Mutating a nanobody against a bacterial SHSP domain-containing protein

Target sequence: MNELSIEKRKLAAELCSCVDDEKSSIHLEFTIPGVKKEDIDLKLNNDGFSLKAEKNDAEYVSTGTFCCPVEIEKTEANYENGLLLINIPLKDPWENAYNVTIH

Starting nanobody: QVQLVESGGGLVQAGGSLRLSCAASRRDPSTYFMAWFRQAPGKEREFVAKINWYSGRTTYGDSVKGRFTISRDKGKNTVYLQMDSLKPEDTAVYYCAALDGPVSTDRPEDYDYWGQGTQVTVSS

Modelled complex:
Amino acid sequence: MNELSIEKRKLAAELCSCVDDEKSSIHLEFTIPGVKKEDIDLKLNNDGFSLKAEKNDAEYVSTGTFCCPVEIEKTEANYENGLLLINIPLKDPWENAYNVTIH
Amino acid sequence: QVQLVESGGGLVQAGGSLRLSCAASRRDPSTYFMAWFRQAPGKEREFVAKINWYSGRTTYGDSVKGRFTISRDKGKNTVYLQMDSLKPEDTAVYYCAALDGPVSTDRPEDYDYWGQGTQVTVSS
């Protein structure tokens, strides 16, 4: 008996993604109409993201994997009118570069 | 414009192994991810495995984790799926897919290019 195991109806969150080469960032767009901002659970790690966004008896879910190393602590997310916009900066591969002395 | 061609499917007994191949007709630098999906009769396409083409990092669906291995050979523009310890539940058409873009998901709707599929049948 799984009386405590109640699952909400799962909805696929439509995702559009691209790379902004000028800013070296990954842009994500989720269309999740009817979700309140406080009901959005977005988590990132170095490898990817997990989105859960509840409304009524349903929830949007999405998980994904990044192509490239990211600066998760510099991520910005904005939500307006059912559209969740996320900007995830890519790591600069030269950030900690070592200058080699040539003799 | 990228064409994906799967091969290596067939009939095998439970407990056996098969290796699938997916050859890409050309290399597109914006294609970061290659994946395998499968579809059994009457079911939706199910995520099997994906690989980041550049880093080699892999992700597996729960039903195949520990039994299947995805890999790639950059020189041949080919992705492989080694399937070990096969079960009758693994019977399906296996599809190779490719994604142009910086983020991969487990949803078939998010993949841009698809092969025609190769049948794998696992008998008891």
């Amino acid at each position: 008996m799984n009386e405590l195991s109640i699952e909400k109806r799962k909805l696929a969150a439509e995702l559009c993604s691209c790379v902004d080469d000028e800013k070296s960032s990954i842009h994500l767009e989720f269309t999740i109409p009817g979700v309140k901002k406080e009901d959005i659970d977005l988590k990132l790690n170095n490898d990817g993201f997990s989105l859960k966004a509840e409304k009524n008896d349903a929830e949007y879910v999405s998980t994904g994997t990044f192509c490239c190393p990211v600066e998760i602590e510099k991520t910005e997310a904005n939500y307006e009118n059912g559209l969740l916009l996320i900007n995830i900066p890519l790591k600069d591969p030269w950030e900690n570069a070592y200058n080699v002395t040539i003799h | 414009q990228v064409q994906l061609v799967e091969s290596g499917g067939g009939l095998v007994q439970a407990g056996g192994s098969l290796r699938l191949s997916c050859a890409a007709s050309r290399r597109d630098p914006s294609t970061y991810f290659m994946a395998w999906f499968r579809q059994a009769p009457g079911k939706e396409r199910e995520f099997v495995a994906k690989i980041n083409w550049y880093s080699g990092r892999t992700t597996y669906g729960d039903s195949v984790k520990g039994r299947f291995t995805i890999s790639r050979d950059k020189g041949k523009n080919t992705v492989y799926l080694q399937m070990d310890s096969l079960k009758p539940e693994d019977t399906a058409v296996y599809y190779c897919a490719a994604l142009d873009g910086p983020v991969s998901t487990d949803r078939p709707e998010d993949y841009d290019y698809w092969g025609q599929g190769t049948q794998v049948t696992v008998s008891s």

The site on this SHSP domain-containing protein includes strand residues Ser17 to Val19, Ile26, Phe49 and Thr65, and loop residues Asp47 and Phe66 to Cys68. Numbering is sequential along each chain, with no antibody scheme. Structures and binding effects are all computed, and none is measured. Each round mutates the incumbent, the best nanobody so far.

1. S104L alters CDR3 Ser104, which makes a backbone-to-backbone hydrogen bond with target Thr65. What is the net effect on predicted binding? A large loss, with no reliable placement of the nanobody. Leucine has the same backbone atoms, so its side chain probably disturbs the fit.

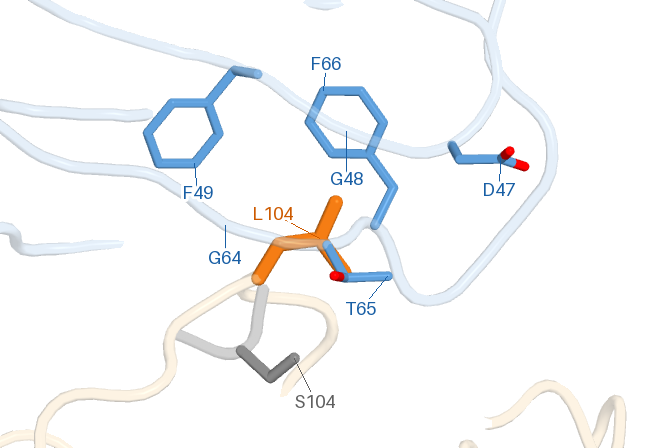
S104L overlaid on the earlier pose near target Gly64, Thr65 and Phe66, with the old side chain gray, the new one orange and the target blue. These views use one predicted model apiece and draw its polar contacts as dashes; the discussion ignores those that don't recur across predictions.

2. Y54N in CDR2, with L99I and D106G in CDR3, replaces residues lacking steady target contact. Are these mutations worth keeping? Yes, predicted binding improves, and this becomes the incumbent. The new residues also lack steady contact, but nanobody Tyr32 gains target Val19 while nanobody Phe33 loses Thr65. The loops may settle differently, though no single mutation can be credited.

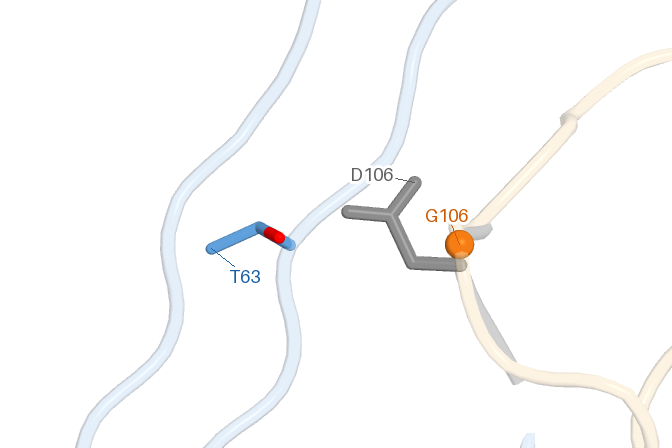
D106G near target Thr63.

3. F33L changes CDR1 Phe33, which rests against target Phe66 and Cys67. True or false: the variant is predicted to bind less tightly than the incumbent? True, by a wide margin, and no dependable pose emerges. Leucine is also hydrophobic, which suggests that the broad, flat ring matters here.

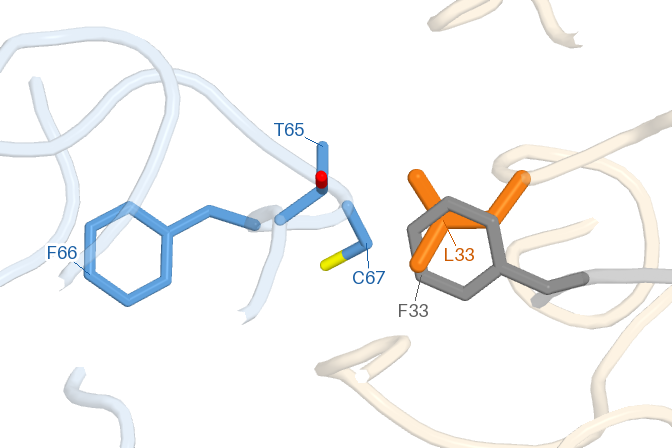
F33L beside target Thr65, Phe66 and Cys67.

4. T31I swaps a CDR1 threonine that has no lasting contact with the target. How would you characterise the outcome? Predicted binding improves, so Ile31 is carried forward. It makes no lasting contact either, leaving the gain unexplained.

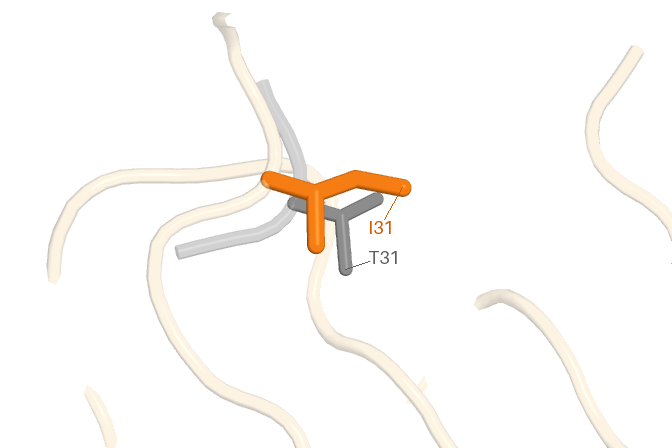
T31I, with no target residue close enough to draw.

5. N52S shortens CDR2 Asn52, which hydrogen-bonds to the backbone of target Cys67. Is the variant an improvement or a regression? A predicted regression. Serine keeps the bond, so the contacts alone do not explain this; asparagine's longer amide may offer better geometry.

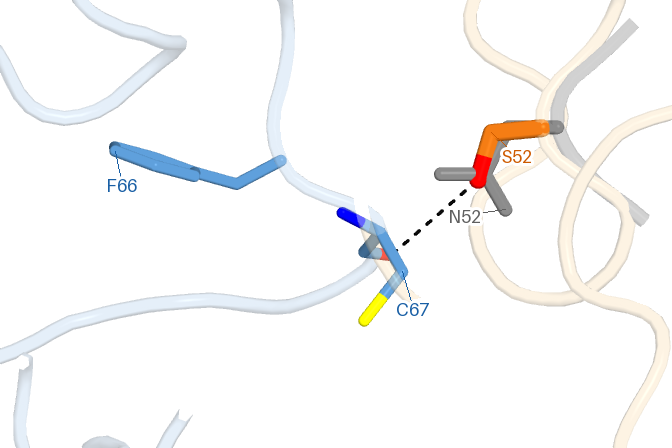
N52S beside target Phe66 and Cys67.

6. Y32W changes CDR1 Tyr32, which lies against target Val19, Cys67 and Cys68, and S104H changes the serine paired with target Thr65. What happens to binding? It is predicted to weaken sharply, and the pose becomes uncertain. Both side chains grow and may crowd the interface, but their effects cannot be separated.

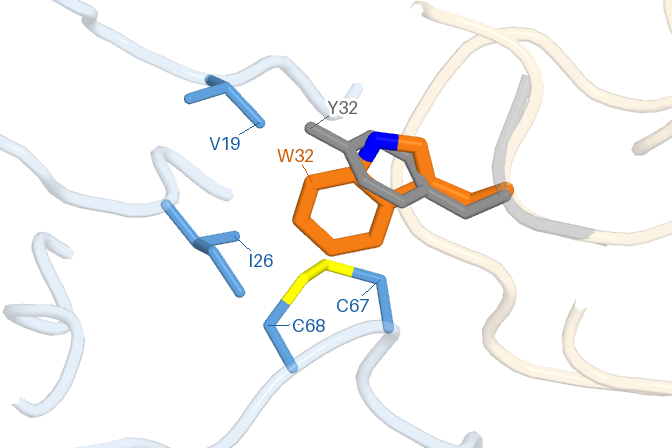
Y32W overlaid on the earlier pose near target Val19, Ile26, Cys67 and Cys68.

7. F33G removes the nanobody ring that meets target Phe66 and Cys67. What is the net effect? A large predicted loss, without a trustworthy pose. With leucine and glycine both falling short, the ring probably supplies a packing surface that neither can match.

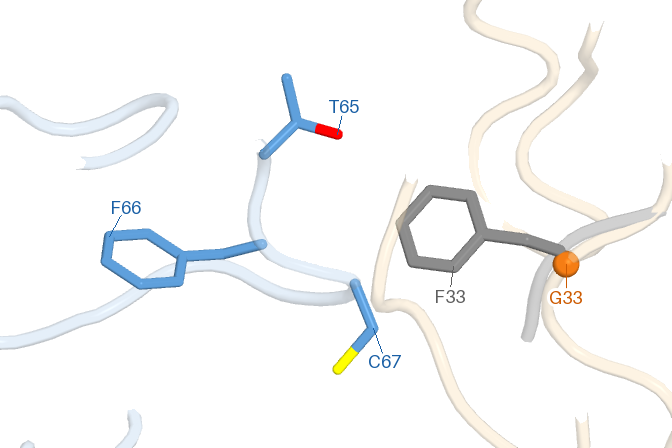
F33G overlaid on the earlier pose near target Thr65, Phe66 and Cys67.

8. K50R changes CDR2 Lys50, hydrogen-bonded to target Thr65. In CDR3, P102V replaces a proline that contacts target Ser17, Cys18, Val19 and Ile26 and both packs and pairs backbones with Cys67, while R107Q replaces an arginine grazing target Ala12 and Ala13. Is the set worth adopting? No, predicted binding declines steeply and no convincing pose remains. Losing the well-connected proline is a plausible cause, though it is not isolated.

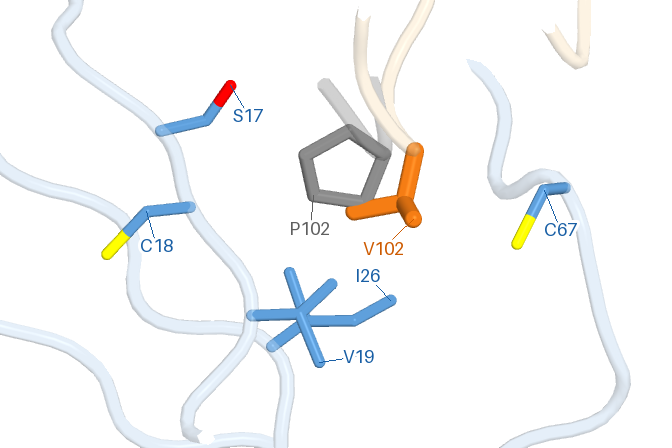
P102V among target Ser17, Cys18, Val19, Ile26 and Cys67.

9. P29D in CDR1 and P108E in CDR3 put acids in place of prolines with no steady target contact. True or false: predicted binding is weaker than the incumbent's? False; it is tighter, and both mutations stay. Asp29 brushes target Lys23, while Glu108 finds no regular partner. Nanobody Lys50 loses its bond to target Thr65, and nanobody Thr105 loses contact with target Thr63. Charge attraction or freer loops may help, but neither mutation is tested alone.

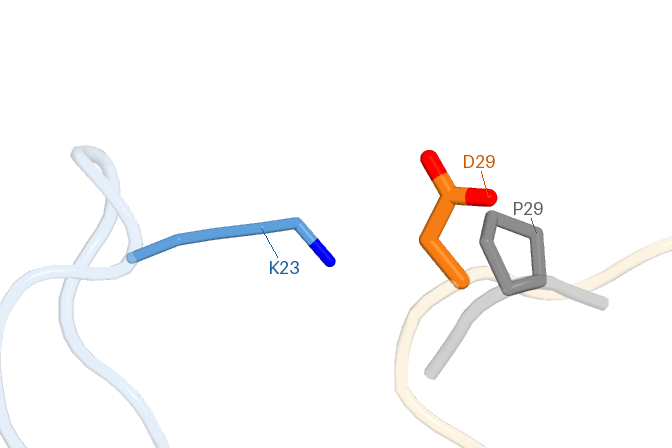
P29D near target Lys23.

10. S104T adds a methyl group to the CDR3 serine whose backbone bonds to target Thr65. How would you describe the result? Predicted binding is severely impaired, with no settled pose. Threonine retains a hydroxyl, so, taken with leucine, this suggests little tolerance for added bulk or branching.

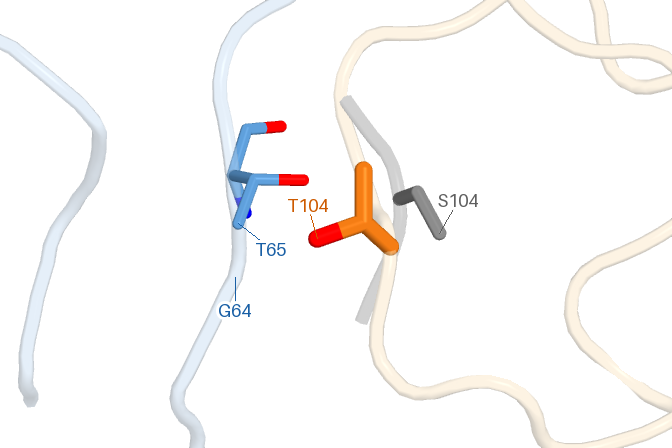
S104T overlaid on the earlier pose near target Gly64 and Thr65.

11. P102A removes the CDR3 ring nestled among target Ser17, Cys18, Val19, Ile26 and Cys67. Is this an improvement or a regression? A regression in predicted binding. Alanine keeps the backbone bond to Cys67 but stops packing against it and Val19. Nanobody Ala102 and Val103 gain backbone hydrogen bonds to Ser17, and Thr105 regains target Thr63. These apparently cannot make up for proline's nonpolar surface and rigidity.

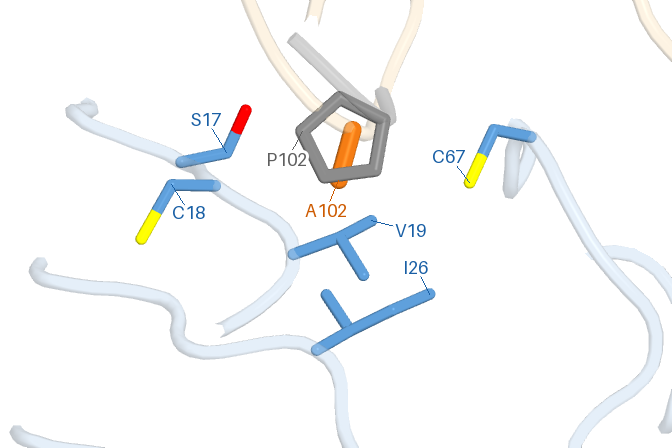
P102A among target Ser17, Cys18, Val19, Ile26 and Cys67.

12. D29E lengthens the CDR1 acid that skims target Lys23, and G101S adds a side chain to a CDR3 glycine without steady contact. What happens to predicted binding? It gets weaker. Glu29 no longer holds near Lys23, Ser101 just reaches target Ser17, and nanobody Phe33 loses target Phe66. Either mutation might shift the loops enough to loosen that packing.

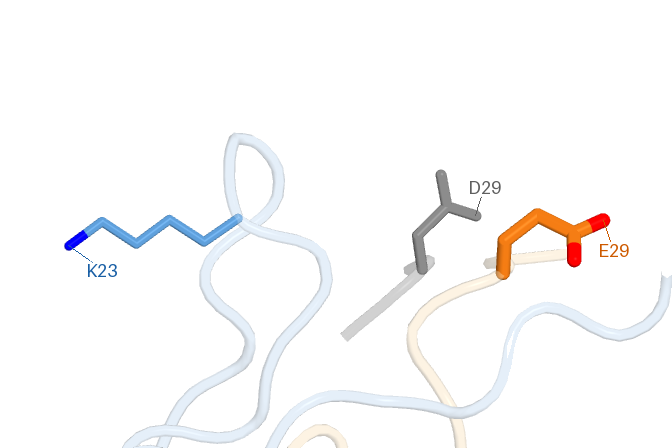
D29E near target Lys23.

13. Y32L, P102L and V103L put leucine at three nanobody positions. Tyr32 meets target Val19, Cys67 and Cys68; Pro102 meets Ser17 to Val19, Ile26 and Cys67; Val103 meets Ser17, Phe49 and Phe66. What is the net effect on predicted binding? A heavy loss, with no credible pose. Hydrophobicity probably cannot substitute for shape, though the blame cannot be apportioned.

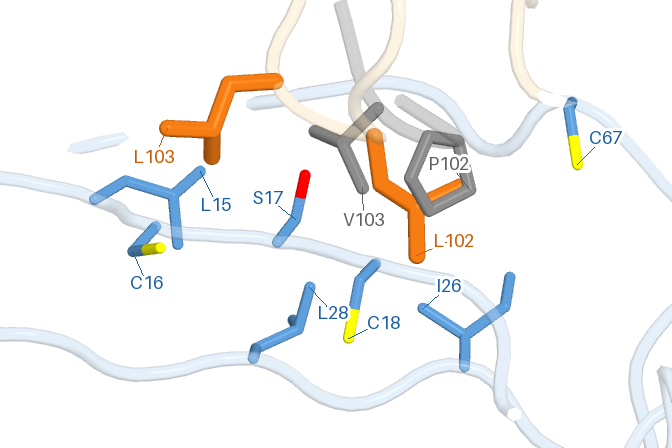
P102L and V103L overlaid on the earlier pose near target Ser17, Cys18, Ile26, Leu28 and Cys67.

14. Y32F removes the hydroxyl from the CDR1 ring touching target Val19, Cys67 and Cys68, and F33I replaces its neighbour on target Phe66 and Cys67. Is the pair worth keeping? No, predicted binding drops greatly. Phe32 shifts to target Thr65, Phe66 and Cys67, and Ile33 has no steady contact. Nanobody Asn52 loses its bond to Cys67, Pro102 stops packing there, and Arg57 loses its salt bridge to target Asp47. One ring may be moving into space the other vacates, unsettling the interface.

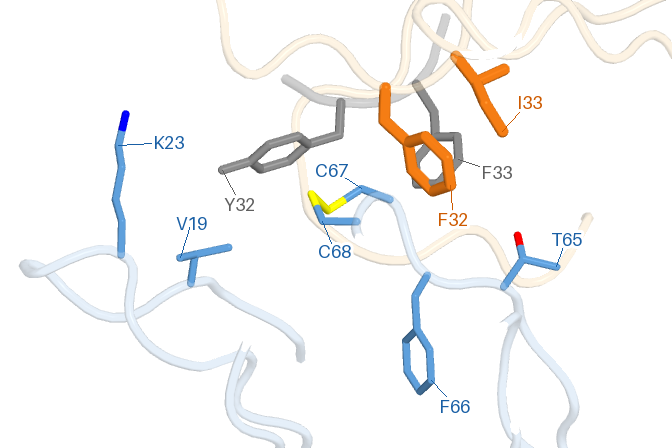
Y32F and F33I near target Val19, Thr65, Phe66, Cys67 and Cys68.

15. P102T changes the CDR3 proline lying against target Ser17 to Val19, Ile26 and Cys67, and S104A trims the serine paired with target Thr65. True or false: the variant is expected to bind less tightly? True, far less, and its placement is unreliable. Losing proline's ring, serine's hydroxyl or both could be responsible.

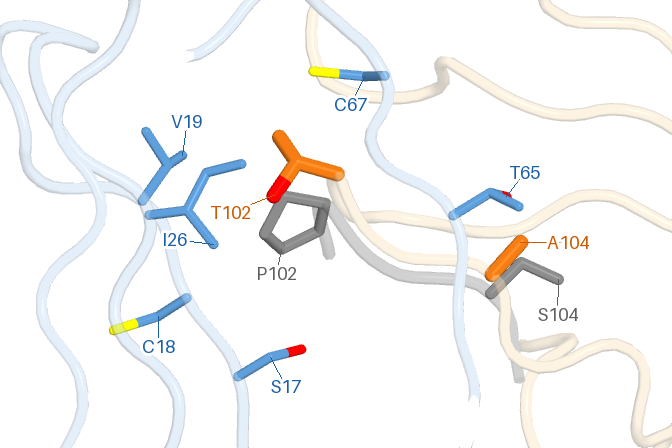
P102T and S104A near target Ser17, Val19, Ile26, Thr65 and Cys67.

16. Y32Q replaces the CDR1 ring on target Val19, Cys67 and Cys68, and N52H replaces the CDR2 amide bonded to the Cys67 backbone. How would you characterise predicted binding? Greatly impaired, with no well-defined pose. Both mutations alter partners of Cys67, so lost packing or a poorly placed hydrogen-bond donor may be at fault.

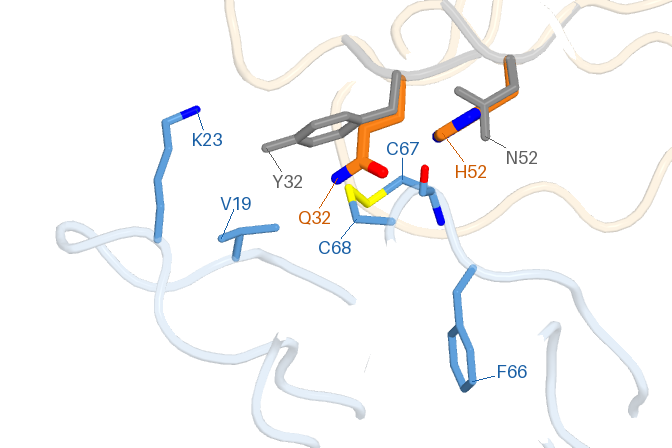
Y32Q and N52H overlaid on the earlier pose near target Val19, Phe66, Cys67 and Cys68.

The best design is the incumbent from round 9, carrying P29D, T31I, Y54N, L99I, D106G and P108E. Its predicted binding is far better than the starting nanobody's, and its interface is modelled with moderate confidence.

Final nanobody: QVQLVESGGGLVQAGGSLRLSCAASRRDDSIYFMAWFRQAPGKEREFVAKINWNSGRTTYGDSVKGRFTISRDKGKNTVYLQMDSLKPEDTAVYYCAAIDGPVSTGREEDYDYWGQGTQVTVSS

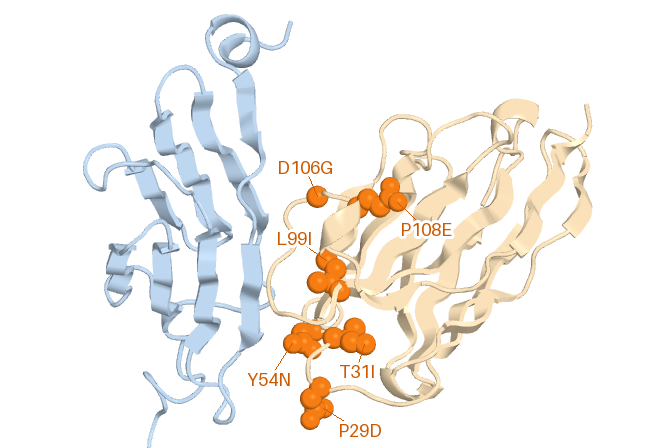
The final complex, with the target pale blue, the nanobody pale orange and the side chains that differ from the start as orange spheres.

The predictions favor a binder built around target Thr65 to Cys68 and the strand at Ser17 to Val19. Position 33 wants phenylalanine's ring against Phe66 and Cys67, and position 52 prefers asparagine for bonding to the Cys67 backbone. In CDR3, position 102 favors a compact, rigid proline and position 104 a small serine, their backbones pairing with Cys67 and Thr65. Aromatic Tyr32 and nonpolar Val103 complete the packing, though they are only mutated in combination, and the Arg57 salt bridge to target Asp47 is never tested directly.

The predictions argue against removing the rings at 33 and 102, shortening Asn52 or enlarging Ser104, even with similar chemistry. The modelled gains all come from positions that begin without steady target contact, so they favor keeping the core and exploring the loop residues around it.